The target is an HPF/RaiA family ribosome-associated protein from Variovorax, possibly a single domain of it: MEIHINTGNGMENKTTLETWADSEIRRTLGRFSDDVHRIEVHLSDENSGKGGADDKRCVIEAHVTQLPAVAVTHQASSVDEAFRGAESKARRALDSLLGKHKEHRDHTSIRTQPEVLED

The starting design was a 66-residue minibinder: GTISREEALRRLREIRKEFGFEDPGPEGIEFEFEVEEDGKTISLAKFRKIARDYRRMLEERKRRLQ

Co-folded model of the target and the binder:
């Protein structure tokens, strides 16, 4: 699973932030590594601190093998909150996508035969 | 003032195609973003911000791959 962290407009401490985000992604999304081959993260500050509120944004795009990619976005007043919100959304979206797909991954449909007659 | 969720998805997929990246799968990309109270629309102002940030992400990806 490859992880690419990009920091954009007006971001400070880019190297420290990218190292931290890489570690967080591996901790929280690493369990998807068999199905997700690439995660791209973009962190940005829309107003560069010029008096905007909730102007930090995080976009995460997860590339799933032979399935649609998942992209999420979250906006918050701090980089930490923007990242954590997007990370949580990505985890839930991947759980939903992979849960549905794995039902048909290894086996043809096996019909469980419930024969219950209740009067 | 507003745009449907389906139209927003279509436009985001068009932005992705502008960069010539291969689709990630047969169904393309699924995008999750905030919608209005009706669960079906997004304001144009919000959509323009989302599209701008997504385009910036794709520009950085293209620069990195060159």
């Amino acid at each position: 699973m490859e992880i690419h962290i990009n920091t954009g407009n007006g971001m400070e401490n880019k190297t420290t932030l990218e190292t931290w985000a890489d570690s967080e992604i591996r901790r929280t999304l690493g369990r998807f590594s068999d199905d997700v081959h690439r995660i791209e993260v973009h962190l940005s500050d829309e107003n560069s601190g010029k008096g905007g509120a909730d102007d930090k944004r995080c976009v995460i795009e997860a590339h799933v093998t032979q399935l649609p990619a998942v992209a999420v976005t979250h906006q918050a007043s701090s980089v930490d909150e923007a990242f954590r919100g997007a990370e949580s959304k990505a985890r839930r979206a991947l759980d939903s996508l992979l849960g549905k797909h794995k039902e048909h991954r290894d086996h043809t449909s096996i019909r469980t035969q419930p024969e219950v007659l209740e009067d | 003032g507003t745009i449907s969720r389906e139209e927003a998805l279509r436009r985001l997929r068009e932005i992705r195609k502008e960069f010539g990246f291969e689709d990630p799968g047969p169904e393309g990309i699924e995008f999750e973003f905030e919608v209005e109270e009706d669960g079906k629309t997004i304001s144009l102002a919000k959509f323009r911000k989302i599209a701008r940030d997504y385009r910036r992400m794709l520009e950085e990806r293209k620069r990195r791959l060159q």

The site lay mainly on the target's beta sheet. The binder's second strand ran along the sheet's edge, making backbone hydrogen bonds to target Ala69 and Ala71, while its second helix crossed a face bearing Glu40, His42, Arg57, Val59 and Glu61. All structures and outcomes here were computed by a model that predicts the complex and rates its interface, and none was measured. Each trial applied one or more replacements to the incumbent, the best binder up to that point, and was compared with it.

Trial 1, E30I, ranked better and became the incumbent. Binder Glu30, in the second strand, had engaged the target through its backbone. Isoleucine kept those hydrogen bonds to target Ala69 and Ala71 and added packing against Pro68 and Val70. A branched, nonpolar side chain suits both a strand and such greasy neighbors, which probably explains the gain.

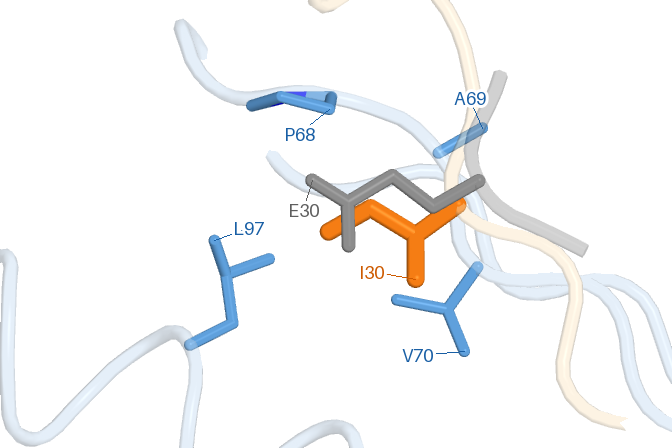
E30I beside target Pro68, Ala69, Val70 and Leu97, with the old side chain gray, the new one orange and the target's residues blue. Throughout, dashed lines are the polar contacts of just the one model drawn; the description keeps to bonds found in a majority of the models.

Trial 2, F31L, was strongly disfavored by the calculation and was dropped. Binder Phe31, next along the strand, had rested against target Ala71. With leucine there, the model could not place the binder reliably. Alanine is small and leaves room above it, and a broad aromatic ring may fill that space in a way leucine cannot.

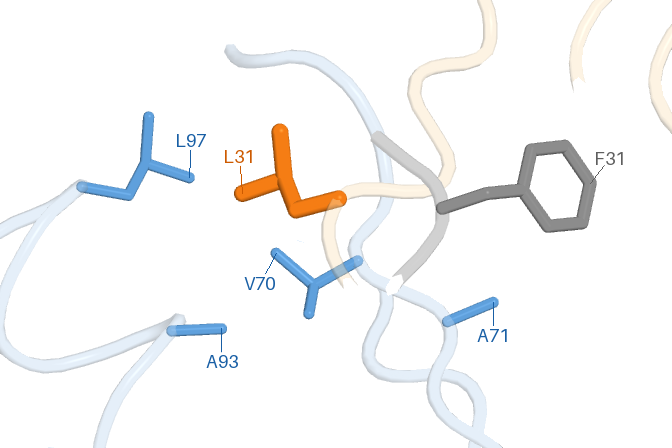
F31L with target Val70, Ala71, Ala93 and Leu97.

Trial 3, I30T/F31P/R56Q, ranked far worse and was discarded. No dependable complex emerged. The variant gave up the nonpolar side chain at binder position 30 and the ring at 31, and proline, which lacks a backbone NH, fits poorly into a regular strand. On the second helix, removing binder Arg56 might have eased repulsion from target Arg57, but the three effects could not be separated.

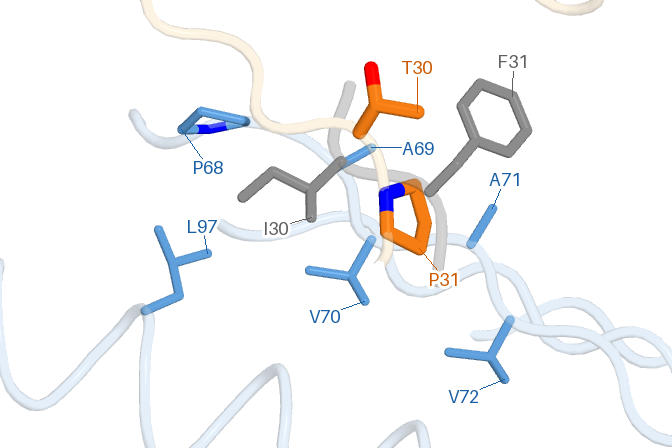
I30T and F31P laid onto the earlier design's pose, with target Pro68 through Val72 and Leu97.

Trial 4, I29V/E36D, was predicted to be advantageous, and both replacements were kept. In the loop before the binder's second strand, Ile29 had touched target Ala69 and Ala71, whereas the shorter valine reached only Ala69. Binder position 36, in another loop, had no consistent partner as either acid. The contacts did not explain the improvement, and neither replacement can claim it alone.

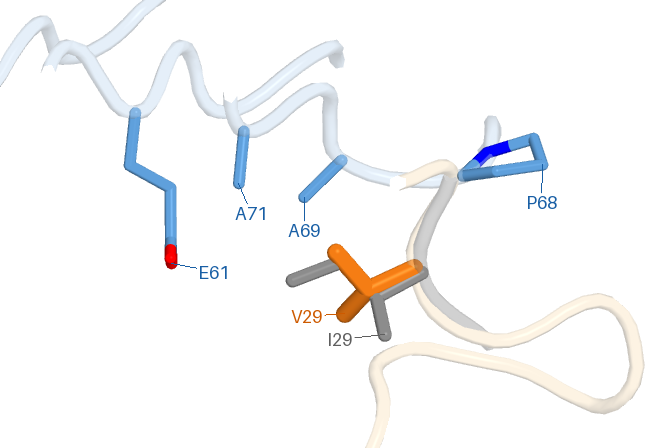
I29V near target Glu61, Pro68, Ala69 and Ala71.

Trial 5, G25N, ranked about the same, so the incumbent stayed. Binder Gly25, in a loop, had made no regular contact, and asparagine only grazed target Pro68. Binder Ile30 picked up packing with target Val70, but hydrogen bonds from binder Gly28 to target Ala69 and from binder Glu34 to target His74 disappeared. The gains and losses may have cancelled.

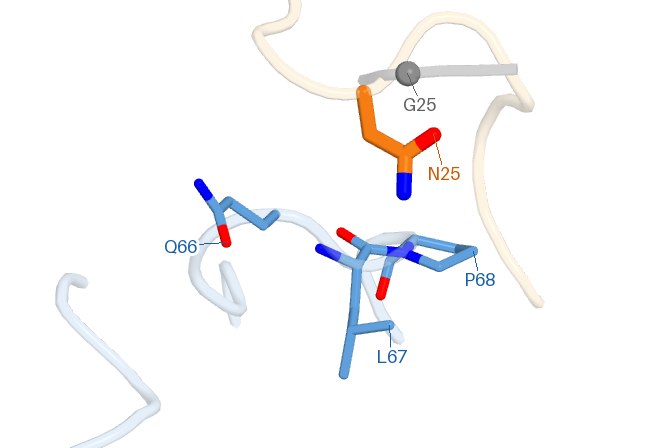
G25N near target Gln66, Leu67 and Pro68.

For trial 6, L9I, the predicted effect was positive, and the variant took over as incumbent. Position 9 lay in the binder's first helix, and neither side chain made lasting contact with the target. A subtle adjustment of the binder's own packing was possible, but the interface offered no explanation.

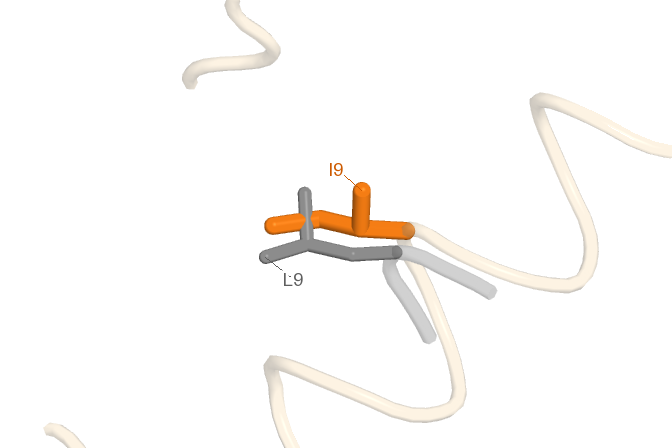
L9I, with no target residue close enough to be drawn.

Trial 7 repeated G25N on the Ile9 background, where it ranked better and was retained. Binder Asn25 now settled against target Pro68, and binder Ile30 traded Pro68 for Val70 and Leu97. Binder Glu34 exchanged a salt bridge with target Lys89 for packing on His74, and binder Gly28 again lost its backbone bond to target Ala69. The closer fit against nonpolar residues may have helped, although the two outcomes for G25N suggest a benefit that depended on context.

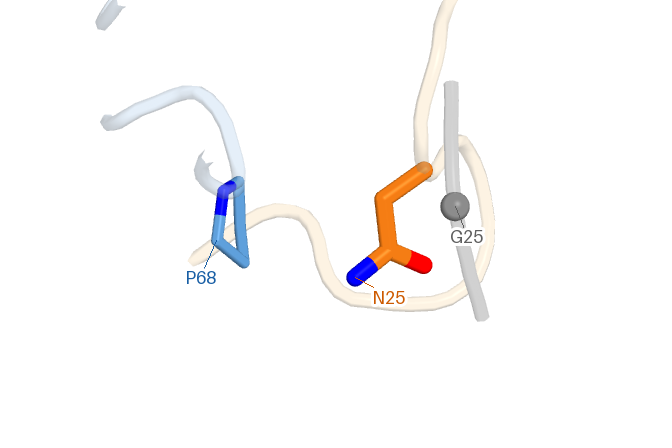
G25N beside target Pro68.

Trial 8, D53E/M57F/E60V, was favored by the calculation, and all three replacements were carried forward. They lay along the binder's second helix. Asp53 had formed a salt bridge with target Arg57 but also sat near the like charge of Glu46. The longer Glu53 packed against both and preserved a hydrogen bond to target Ser44.

Binder Phe57 covered target Glu40, His42 and Val59, as methionine had, and touched Glu61 in place of Val41 and Ile60. Binder Val60 took over glutamate's packing against target Asn6. Elsewhere, binder Glu34 left target His74 for a salt bridge with Arg57, and binder Arg64 came near the like-charged target Arg38. A firmer, less polar helix face plausibly suited the sheet, but the credit belonged to the group.

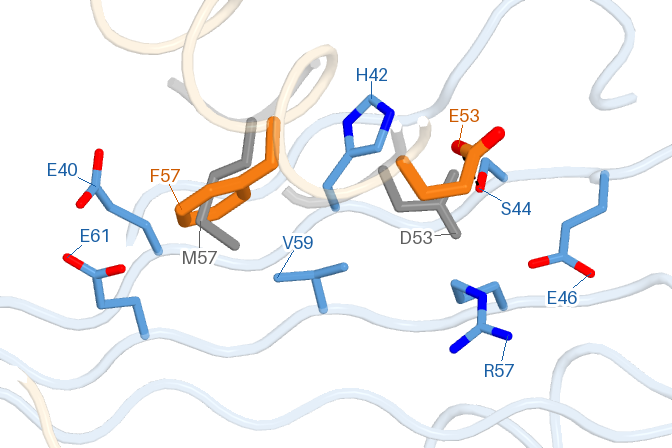
M57F and D53E among target Glu40, His42, Ser44, Glu46, Arg57, Val59 and Glu61.

Trial 9, E34W, was predicted to be severely damaging and was not kept. Tryptophan removed the salt bridge between this binder loop and target Arg57, and the docking became uncertain. With target Lys89 also nearby, the patch probably suited an acid better than a bulky, neutral ring.

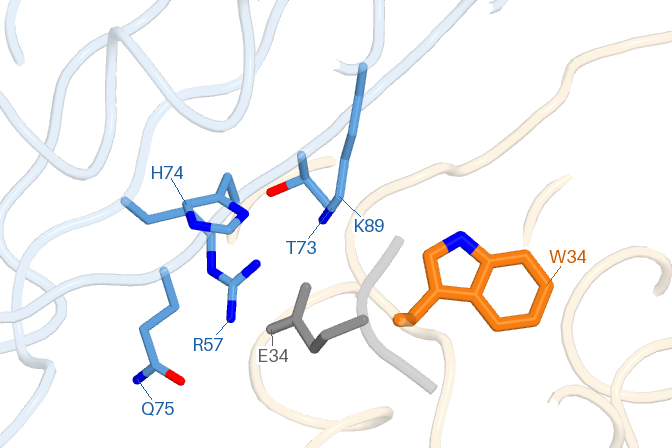
E34W laid onto the earlier design's pose, with target Arg57, Thr73, His74, Gln75 and Lys89.

Trial 10, V29F/R61N, ranked far below the incumbent and was set aside. At binder position 29, phenylalanine contacted target Ala71 instead of Ala69, while binder Phe31 gained contact with target Thr73. On the second helix, binder Arg61 had made salt bridges to target Glu40 and Glu61 and a hydrogen bond to His63. Asparagine merely leaned on Glu40. Losing that charged network was a likely cost, though the larger residue at 29 may also have contributed.

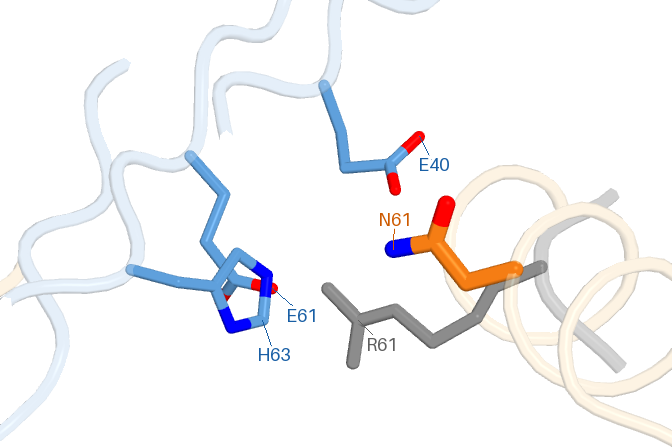
R61N facing target Glu40, Glu61 and His63.

The predicted effect of trial 11, R64V, was strongly negative, so arginine stayed. Near the end of the second helix, binder Arg64 had lain against target His4 and paired with Glu40. Valine did neither and only brushed target Asn6. Arginine's reach and charge apparently outweighed any repulsion from target Arg38.

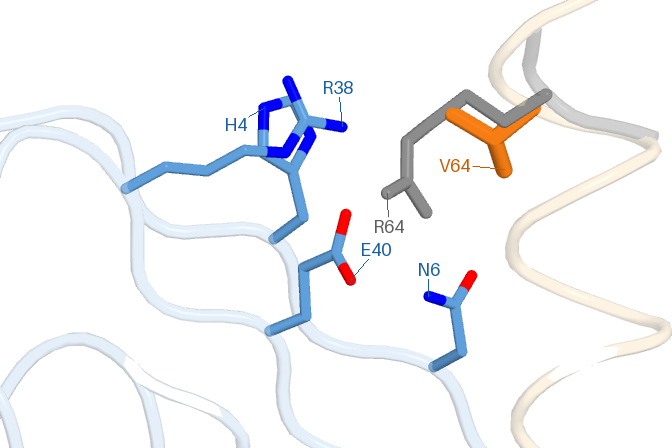
R64V with target His4, Asn6, Arg38 and Glu40.

Trial 12, R16K/Y54N, was heavily disfavored and went no further. Binder Arg16 and Tyr54 had converged on target Glu61 from different helices, the former with a salt bridge and the latter with a hydrogen bond. The variant had no trustworthy binding arrangement. Lysine keeps the charge but lacks arginine's forked hydrogen-bonding group, and asparagine is much shorter than tyrosine. Either replacement, or both, could have been responsible.

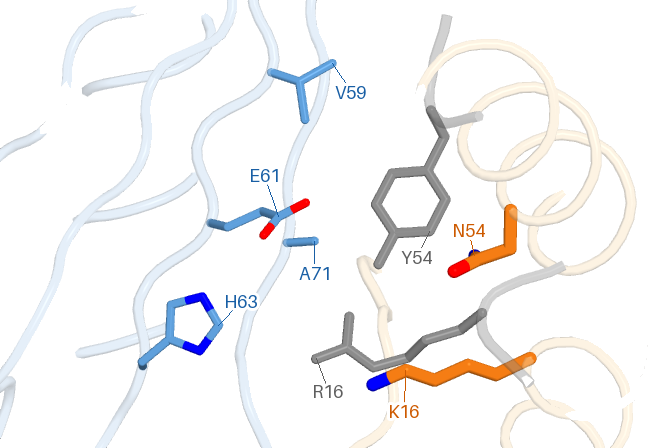
R16K and Y54N around target Val59, Glu61, His63 and Ala71.

Trial 13, V29A, was predicted to be tolerated, ranking about level with the incumbent, which kept its valine. Alanine still met target Ala69. Binder Pro24 gained contact with target Leu67, and binder Arg64 no longer sat close to target Arg38. A small side chain seemed sufficient at position 29.

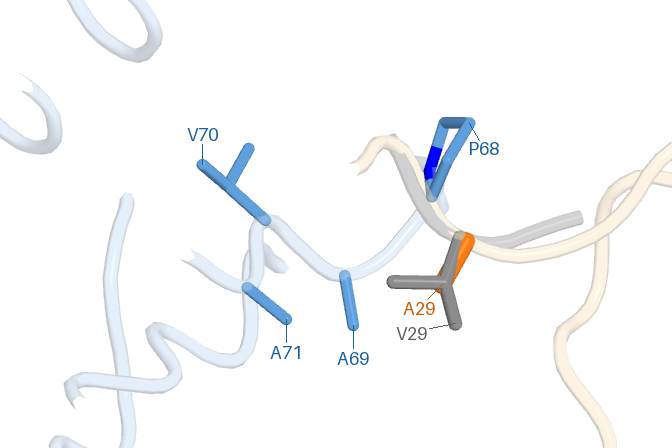
V29A beside target Pro68, Ala69, Val70 and Ala71.

Trial 14, E34N, ranked much worse and was rejected. Asparagine formed a hydrogen bond to target Lys89 in place of the salt bridge with Arg57. Binder Lys49 now lay against that arginine, bringing two positive charges together, and binder Glu53 lost its packing on target Glu46. Since both a large and a small neutral residue had fared badly at position 34, the negative charge was probably what mattered.

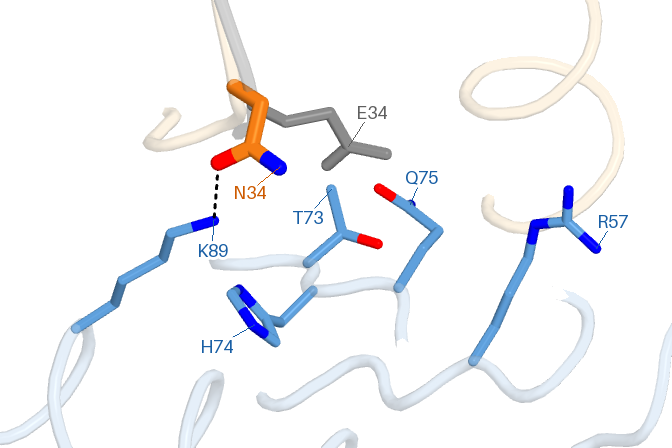
E34N with target Arg57, Thr73, His74, Gln75 and Lys89.

The calculation strongly disfavored trial 15, R5I/F33Q, and the incumbent stood. Binder Arg5, in the first helix, had no stable target partner, and binder Phe33, just past the second strand, only skimmed target Thr73 and Lys89. Even so, the model could no longer settle on a complex. Such light contacts did not account for the drop, and one or both residues may have been supporting the binder's fold.

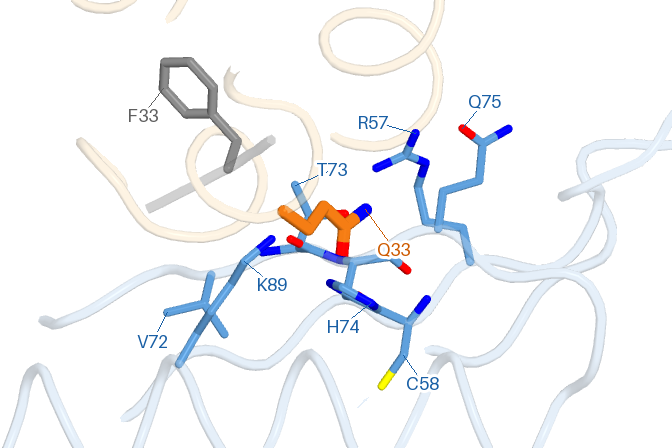
F33Q laid onto the earlier design's pose, with target Arg57, Cys58, Val72 through Gln75 and Lys89.

Trial 16, V60N, was predicted to be very damaging, and valine remained. Asparagine gained a hydrogen bond to target His42 but gave up the packing against Asn6 that both valine and the original glutamate had provided. The new bond may not have repaid that loss and the cost of removing water from a polar group. Asparagine is also a poor helix former.

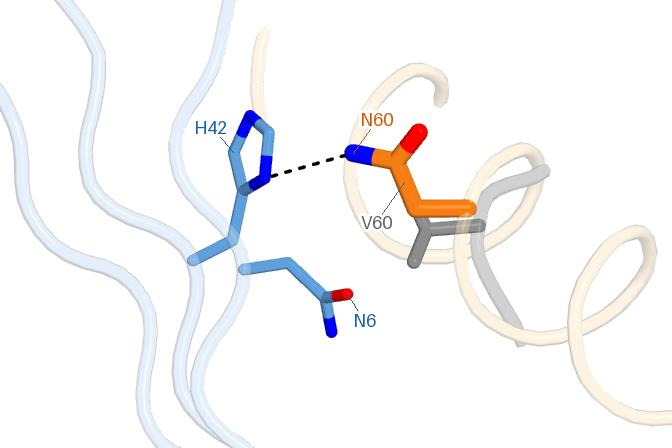
V60N with target Asn6 and His42.

The best design overall came from trial 8 and carried L9I/G25N/I29V/E30I/E36D/D53E/M57F/E60V. It ranked far better than the starting design, and its interface was predicted with confidence. Its sequence was: GTISREEAIRRLREIRKEFGFEDPNPEGVIFEFEVDEDGKTISLAKFRKIAREYRRFLEVRKRRLQ

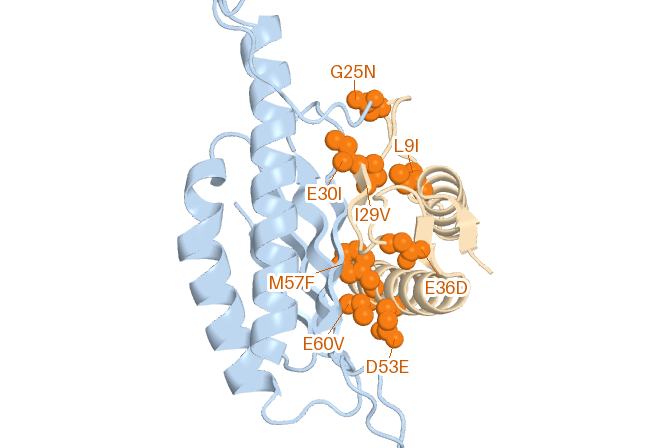
The whole final complex, with the target pale blue, the binder pale orange and the side chains that differ from the start as orange spheres.

For this target, the predictions favored a binder that paired a strand with the backbone of Ala69, Ala71 and Thr73 and dressed that edge with nonpolar side chains. That meant isoleucine at binder position 30, against target Pro68, Val70 and Leu97, and phenylalanine at 31, over target Ala71. A small residue sufficed at binder position 29.

Across the sheet, the calculation preferred a helix with a nonpolar center and charged flanks. Binder Phe57 over target His42 and Val59, Val60 against target Asn6 and Glu53 by target Ser44 were favored as a set. The target's acids, Glu40 and Glu61, were best met by long, positive or hydrogen-bonding side chains: binder Arg64 and, on evidence from paired replacements, Arg16, Tyr54 and Arg61. Target Arg57 was best matched by an acid at binder position 34.

The predictions argued against neutralizing that acid, shortening the side chains that reached the target's glutamates, removing the ring at binder position 31, or trading the packing at 60 for asparagine's hydrogen bond. They also urged caution with binder Arg5 and Phe33, whose joint replacement was costly although they hardly met the target.